Side-chain replacements in a minibinder against a Cro/CI family regulator

The target is a bacterial Cro/CI family transcriptional regulator.

Target sequence: MQIIVRLDVMLAKRKMKSKDLAEHIGISTQNLSLLKTGQVRGIRFETLAKICAALECQPGDLLEAVPEE

Starting binder sequence: NHHFNLPGLKSEADRRRLSNLFHGIRRRYLENVEEEGLSQEQIEVLAENSIEDARNKTQLVFRDAGLPLTPAILADHVDQFRAFLFQ

Folding the sequences together gives this model.
């Protein structure tokens, strides 16, 4: 099982610019971009909660577990 | 097989790294457009966010390489990615 991040889809569904989300939750646009592109080893629960609040979604909308190829 | 003209990078390894990142962003964009049933307005936001990702990847590669990045060079990279995204 591997985790894929669906943040870019949720941003599009909410018509929200990634730069605006980063500013709202208080992280750099570079760190948000790393998260969006799956180039992170983890996400803090504090950050996840802020993203969920801003996007009005649940953690399961942002994270999907899929079989490894 | 797209070729980028990536001004300001000095090594082939750095040019290849950034080119690969640009290809990855476009591939994900196209997959999301195909698979997610987004409206045209939502696709426009997805595209704008993909372009911002390319901007951030350019900044990352220059920072990691210790190379100066001017606004003009950054704009050139972003313009190249924008053209690539919509080809």
């Amino acid at each position: 099982m591997q985790i894929i991040v669906r943040l870019d889809v949720m941003l599009a569904k909410r018509k929200m610019k990634s730069k605006d989300l980063a500013e709202h939750i208080g992280i750099s646009t570079q760190n948000l971009s790393l998260l969006k592109t799956g180039q992170v080893r983890g996400i803090r629960f504090e950050t996840l909660a802020k993203i969920c609040a801003a996007l009005e979604c649940q953690p399961g909308d942002l994270l999907e577990a899929v079989p490894e190829e | 097989n797209h070729h980028f003209n990536l001004p300001g990078l000095k090594s082939e390894a750095d040019r290849r790294r950034l080119s690969n990142l640009f290809h990855g962003i476009r591939r994900r964009y196209l997959e999301n457009v195909e698979e997610e049933g987004l409206s045209q307005e939502q696709i426009e936001v997805l595209a704008e966010n993909s372009i911002e990702d390319a901007r951030n990847k350019t900044q990352l590669v220059f920072r990691d390489a210790g190379l100066p990045l001017t606004p003009a060079i950054l704009a050139d990279h972003v313009d190249q990615f924008r053209a690539f995204l919509f080809q």

All structures described here are computed models, and all outcomes are predictions drawn from them, not measurements.

Trial 1. Asn49 to His, in the binder's second helix, is predicted to be severely damaging relative to the starting design, which serves as the template until a variant surpasses it. Asn49 hydrogen-bonds to the backbone of target Met16 and Ser18 and rests against Lys17. With histidine the binder cannot be placed reliably, perhaps because the ring cannot reproduce the compact amide's bonding geometry.

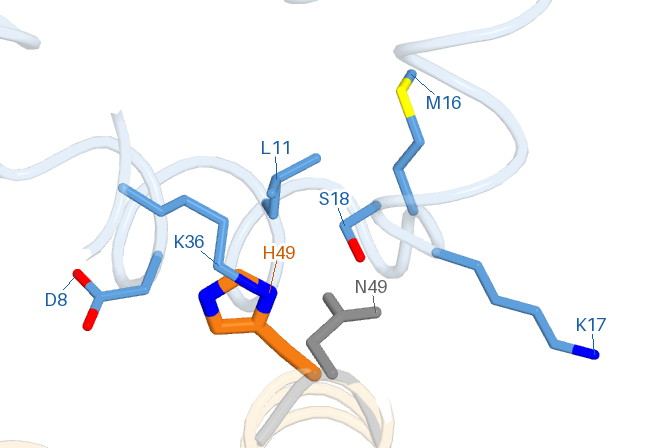
Asn49 to His, overlaid on the template's pose near target Met16, Lys17 and Ser18, with the old side chain gray, the new one orange and target residues blue. Throughout, dashed lines are the polar contacts of just the one model drawn; a bond that most other predictions lack is treated as absent in the text.

Trial 2. Leu46 to Asn with Asp53 to Arg, both in the second helix, is strongly disfavored by the calculation. In the template, Leu46 lies against target Asp8 and Ala12, while Asp53 hydrogen-bonds to target Ser33 and forms a salt bridge with Lys36. The variant has no dependable binding mode. Lost nonpolar packing and a positive charge facing Lys36 are both plausible causes.

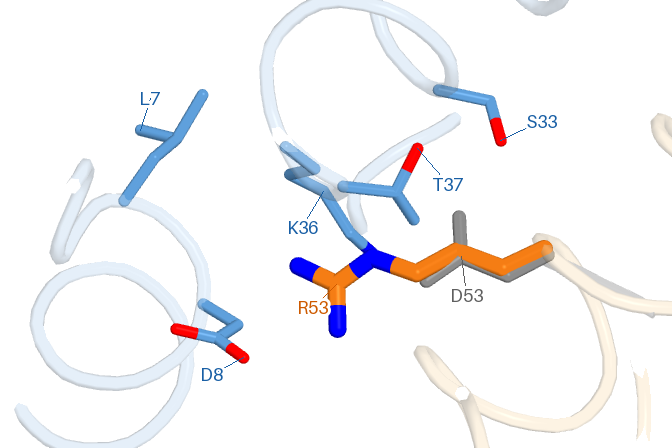
Asp53 to Arg, overlaid on the template's pose near target Ser33, Lys36 and Thr37.

Trial 3. Glu31 to Arg in the first helix, with Lys57 to Ala in the second, is predicted to be advantageous. Position 31 makes no lasting target contact in either form. Alanine gives up the lysine's hydrogen bonds to target Ser33, Thr37 and Gln39. Elsewhere, binder Asp53 gains packing against target Thr37 and binder Asn56 bonds to target Gln30, while binder Val45 and Asn49 lose some contact. Neither replacement can be credited alone, and both enter the template.

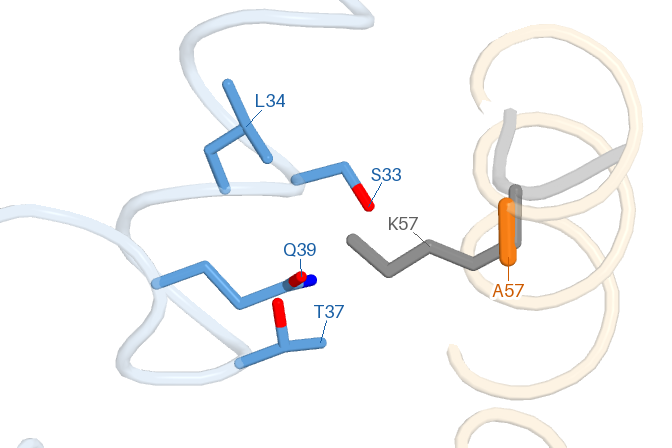
Lys57 to Ala, with target Ser33, Leu34, Thr37 and Gln39.

Trial 4. Glu36 to Gln, in the first helix, is predicted to be tolerated, and the template is unchanged. The neutral amide still touches target Val9 but loses the salt bridge to Arg6, which therefore appears dispensable.

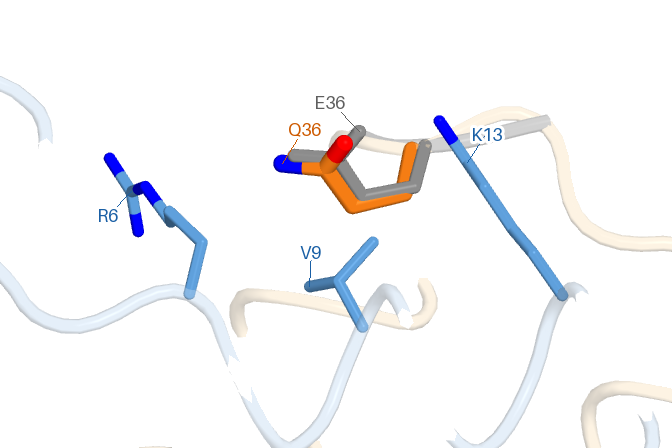
Glu36 to Gln, with target Arg6, Val9 and Lys13.

Trial 5. Gln42 to Glu, in the second helix, is about level with the template by the score and is not adopted. Glutamate stays against target Ala12 and Lys13, but loses the contact with Lys15 and the hydrogen bond to the Lys13 backbone. The remaining packing seems sufficient.

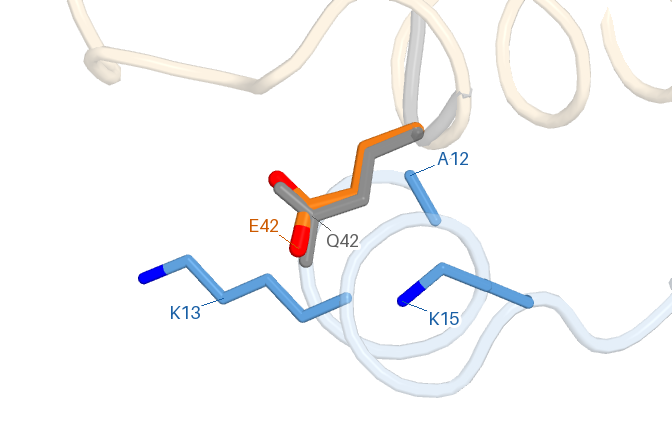
Gln42 to Glu, beside target Ala12, Lys13 and Lys15.

Trial 6. Asn49 to His with Glu52 to Lys is far inferior by the score. In the template, Glu52 only grazes target Ser18 and Thr29, whereas Asn49, a helical turn away, bonds to the target backbone. The variant's placement is uncertain. Histidine alone has a similar effect in trial 1, so it probably accounts for this result, and the lysine offers no rescue.

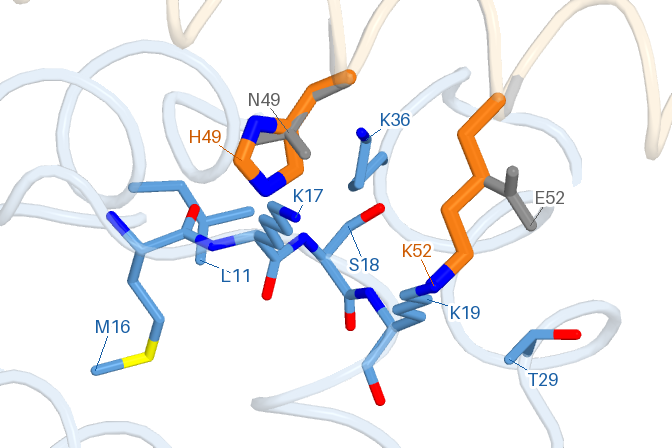
Asn49 to His and Glu52 to Lys, overlaid on the template's pose near target Met16, Lys17, Ser18 and Thr29.

Trial 7. Asn32 to Arg, in the first helix, is favored by the calculation. In the template, Asn32 only rests against target Val9. Arginine keeps that contact, hydrogen-bonds to the backbone of target Val5, and both packs and pairs its charge with Asp8. These gains from a longer, positive side chain apparently outweigh the nearby like charge of target Arg6. Arg32 is carried forward.

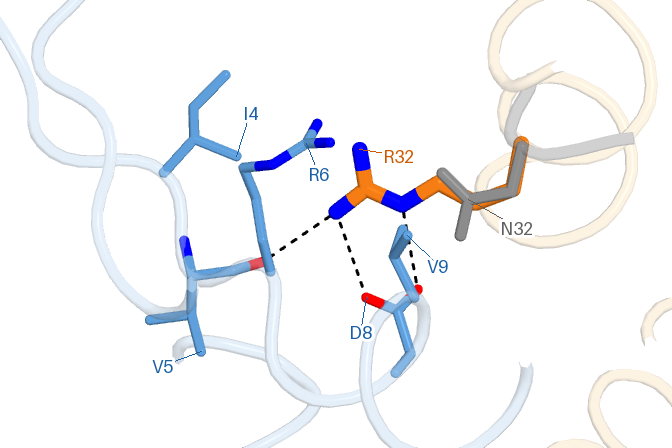
Asn32 to Arg, with target Val5, Arg6, Asp8 and Val9.

Trial 8. Glu41 to Pro with Glu48 to Asp is predicted to be tolerated, without displacing the template. The two glutamates form salt bridges with target Lys15 and Lys17, respectively. Proline merely brushes Lys15 and aspartate holds no stable contact, suggesting that neither bridge is essential. Proline may be accommodated because it sits near the start of the second helix.

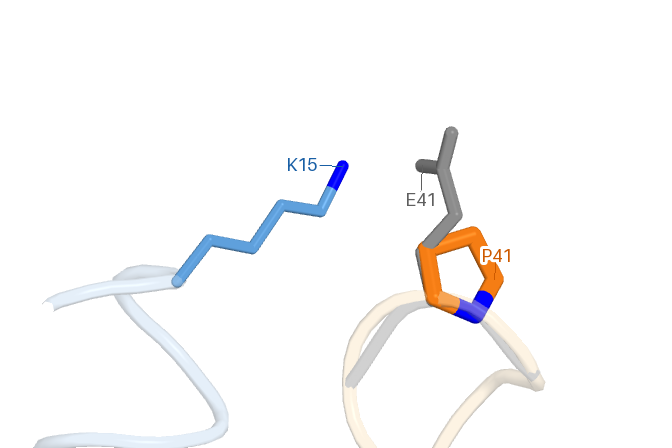
Glu41 to Pro, beside target Lys15.

Trial 9. Asp53 to Gly is inferior by the score. Removing the side chain eliminates the hydrogen bond to target Ser33, the salt bridge with Lys36 and the packing against Thr37, leaving only a faint touch on Ser33. Those losses likely explain the decline, although glycine may also loosen the helix.

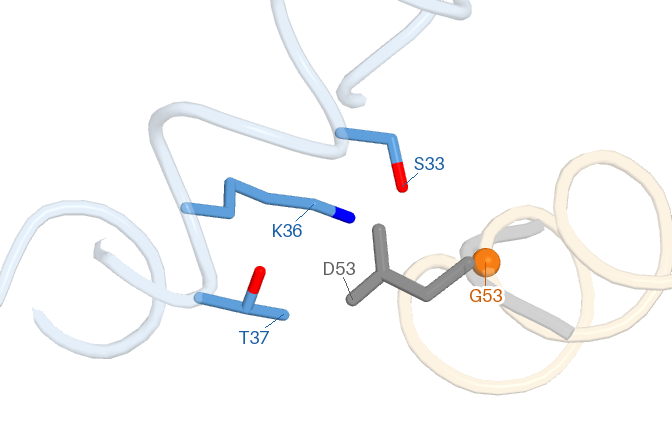
Asp53 to Gly, with target Ser33, Lys36 and Thr37.

Trial 10. Gln59 to Glu, in the second helix, is neither favored nor disfavored by the calculation, so glutamine stays. Both side chains only skim target Gln30, which seems to leave the added charge little to act on.

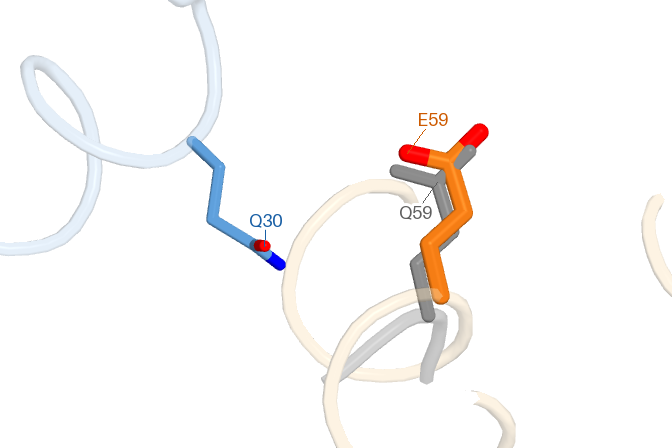
Gln59 to Glu, beside target Gln30.

Trial 11. Glu36 to Ile is predicted to be damaging. Isoleucine retains contact with target Val9 and loses the salt bridge to Arg6. Glutamine loses that same bridge without penalty in trial 4, so the contacts do not explain the difference. A nonpolar, beta-branched residue may suit this helical site poorly.

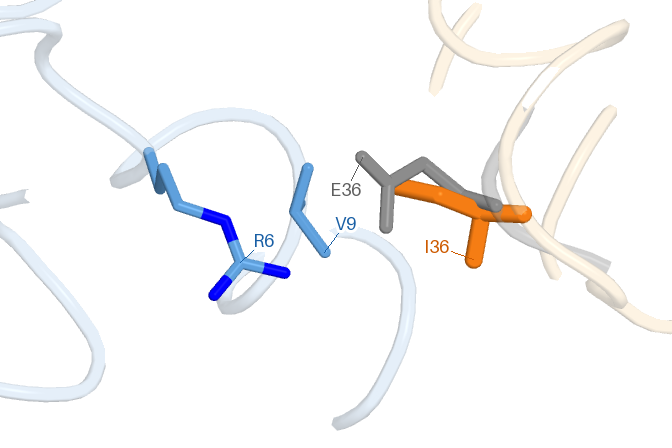
Glu36 to Ile, with target Arg6 and Val9.

Trial 12. Asn49 to Ser is heavily disfavored by the calculation. Serine hydrogen-bonds to target Lys36 but loses the bonds to Met16 and Ser18 and the packing against Lys17 and Ser18. Since a smaller polar residue and the larger histidine both fare badly, the site appears to need asparagine's particular reach and its paired donor and acceptor.

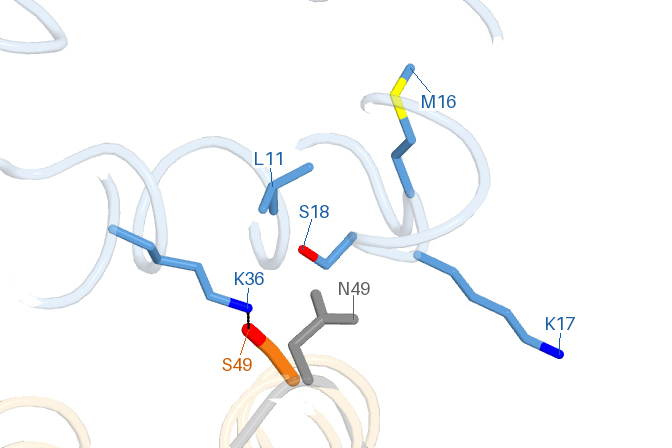
Asn49 to Ser, with target Met16, Lys17, Ser18 and Lys36.

Trial 13. Ala83 to Arg, in the third helix, is predicted to be tolerated but is not retained. Neither residue engages the target consistently, in keeping with a position away from the interface.

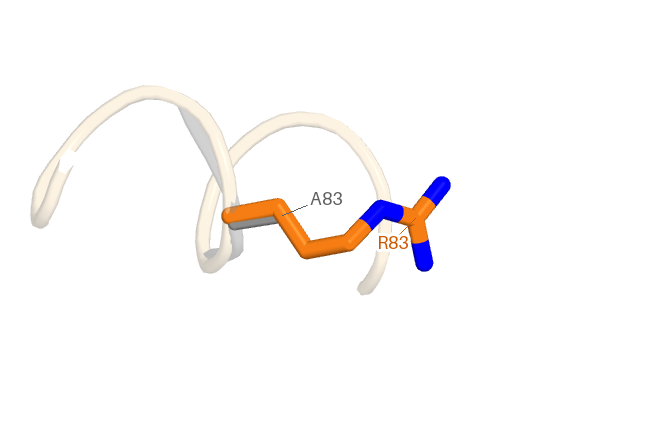
Ala83 to Arg, with no target residue near enough to be drawn.

Trial 14. Glu48 to Asp, now alone, roughly matches the template by the score, and glutamate remains. The shorter acid loses both the packing and the salt bridge with target Lys17. As in trial 8, this pairing seems to contribute little.

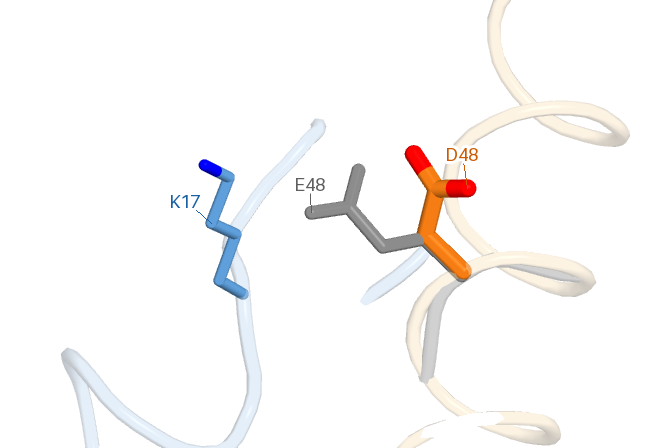
Glu48 to Asp, beside target Lys17.

Trial 15. Gln42 to Glu with Asn56 to Phe, both in the second helix, is disfavored by the calculation. Phenylalanine lies against target Thr29, Gln30 and Ser33 but cannot keep the asparagine's hydrogen bond to Thr29. Glu42 sheds the same contacts as in trial 5. Binder Glu41 also loses its bridge to target Lys15, and binder Leu46 its contact with target Ala12. Because Glu42 is tolerated on an earlier template, phenylalanine is the likelier cause, though a joint effect is possible.

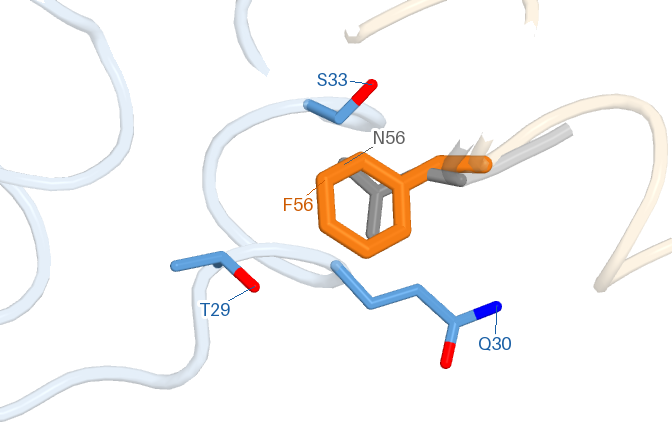
Asn56 to Phe, with target Thr29, Gln30 and Ser33.

Trial 16. Ala57 to Leu is superior by the score and joins the template. Where alanine makes no sustained contact, leucine reaches Ser33 and Leu34 on a target helix, plausibly covering a nonpolar patch. Binder Leu21 now meets target Gln39, and binder Asp53 adds packing against target Ser33 and Lys36. These gains appear to outweigh contacts lost by binder Gln42, Asn49 and Asn56.

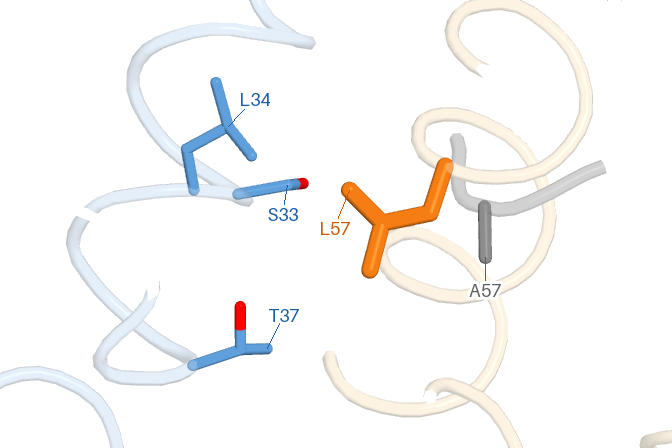
Ala57 to Leu, with target Ser33, Leu34 and Thr37.

The best design comes from trial 16. It differs from the start by Glu31 to Arg, Asn32 to Arg and Lys57 to Leu, is far superior to it by the score, and has a confidently predicted interface.

Final binder sequence: NHHFNLPGLKSEADRRRLSNLFHGIRRRYLRRVEEEGLSQEQIEVLAENSIEDARNLTQLVFRDAGLPLTPAILADHVDQFRAFLFQ

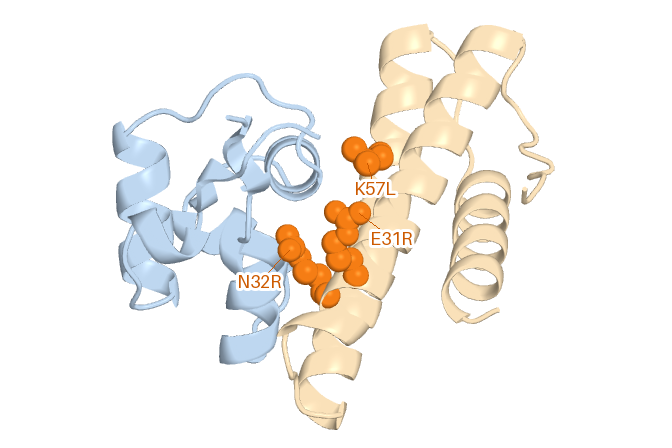
The final complex, with the target pale blue, the binder pale orange and the side chains that differ from the start as orange spheres.

Against this target, the predictions favor a second helix with a precise polar center flanked by nonpolar packing. Asn49, bonded to the backbone of target Met16 and Ser18, is the most sensitive position tested singly. Position 53 favors an aspartate facing target Ser33 and Lys36, and position 57 a leucine against target Leu34. Leu46 and a hydrogen-bonding Asn56 also look worth keeping, though the evidence comes only from paired replacements. On the first helix, the predictions favor arginine at 32, reaching target Asp8 and the Val5 backbone alongside binder Arg28, and a flexible polar residue at 36.

The predictions disfavor histidine or serine at binder position 49, glycine at 53 and isoleucine at 36. They leave latitude at 41, 42, 48, 59 and 83, and suggest that salt bridges to target Arg6, Lys15 and Lys17 matter less than well-placed hydrogen bonds and close packing.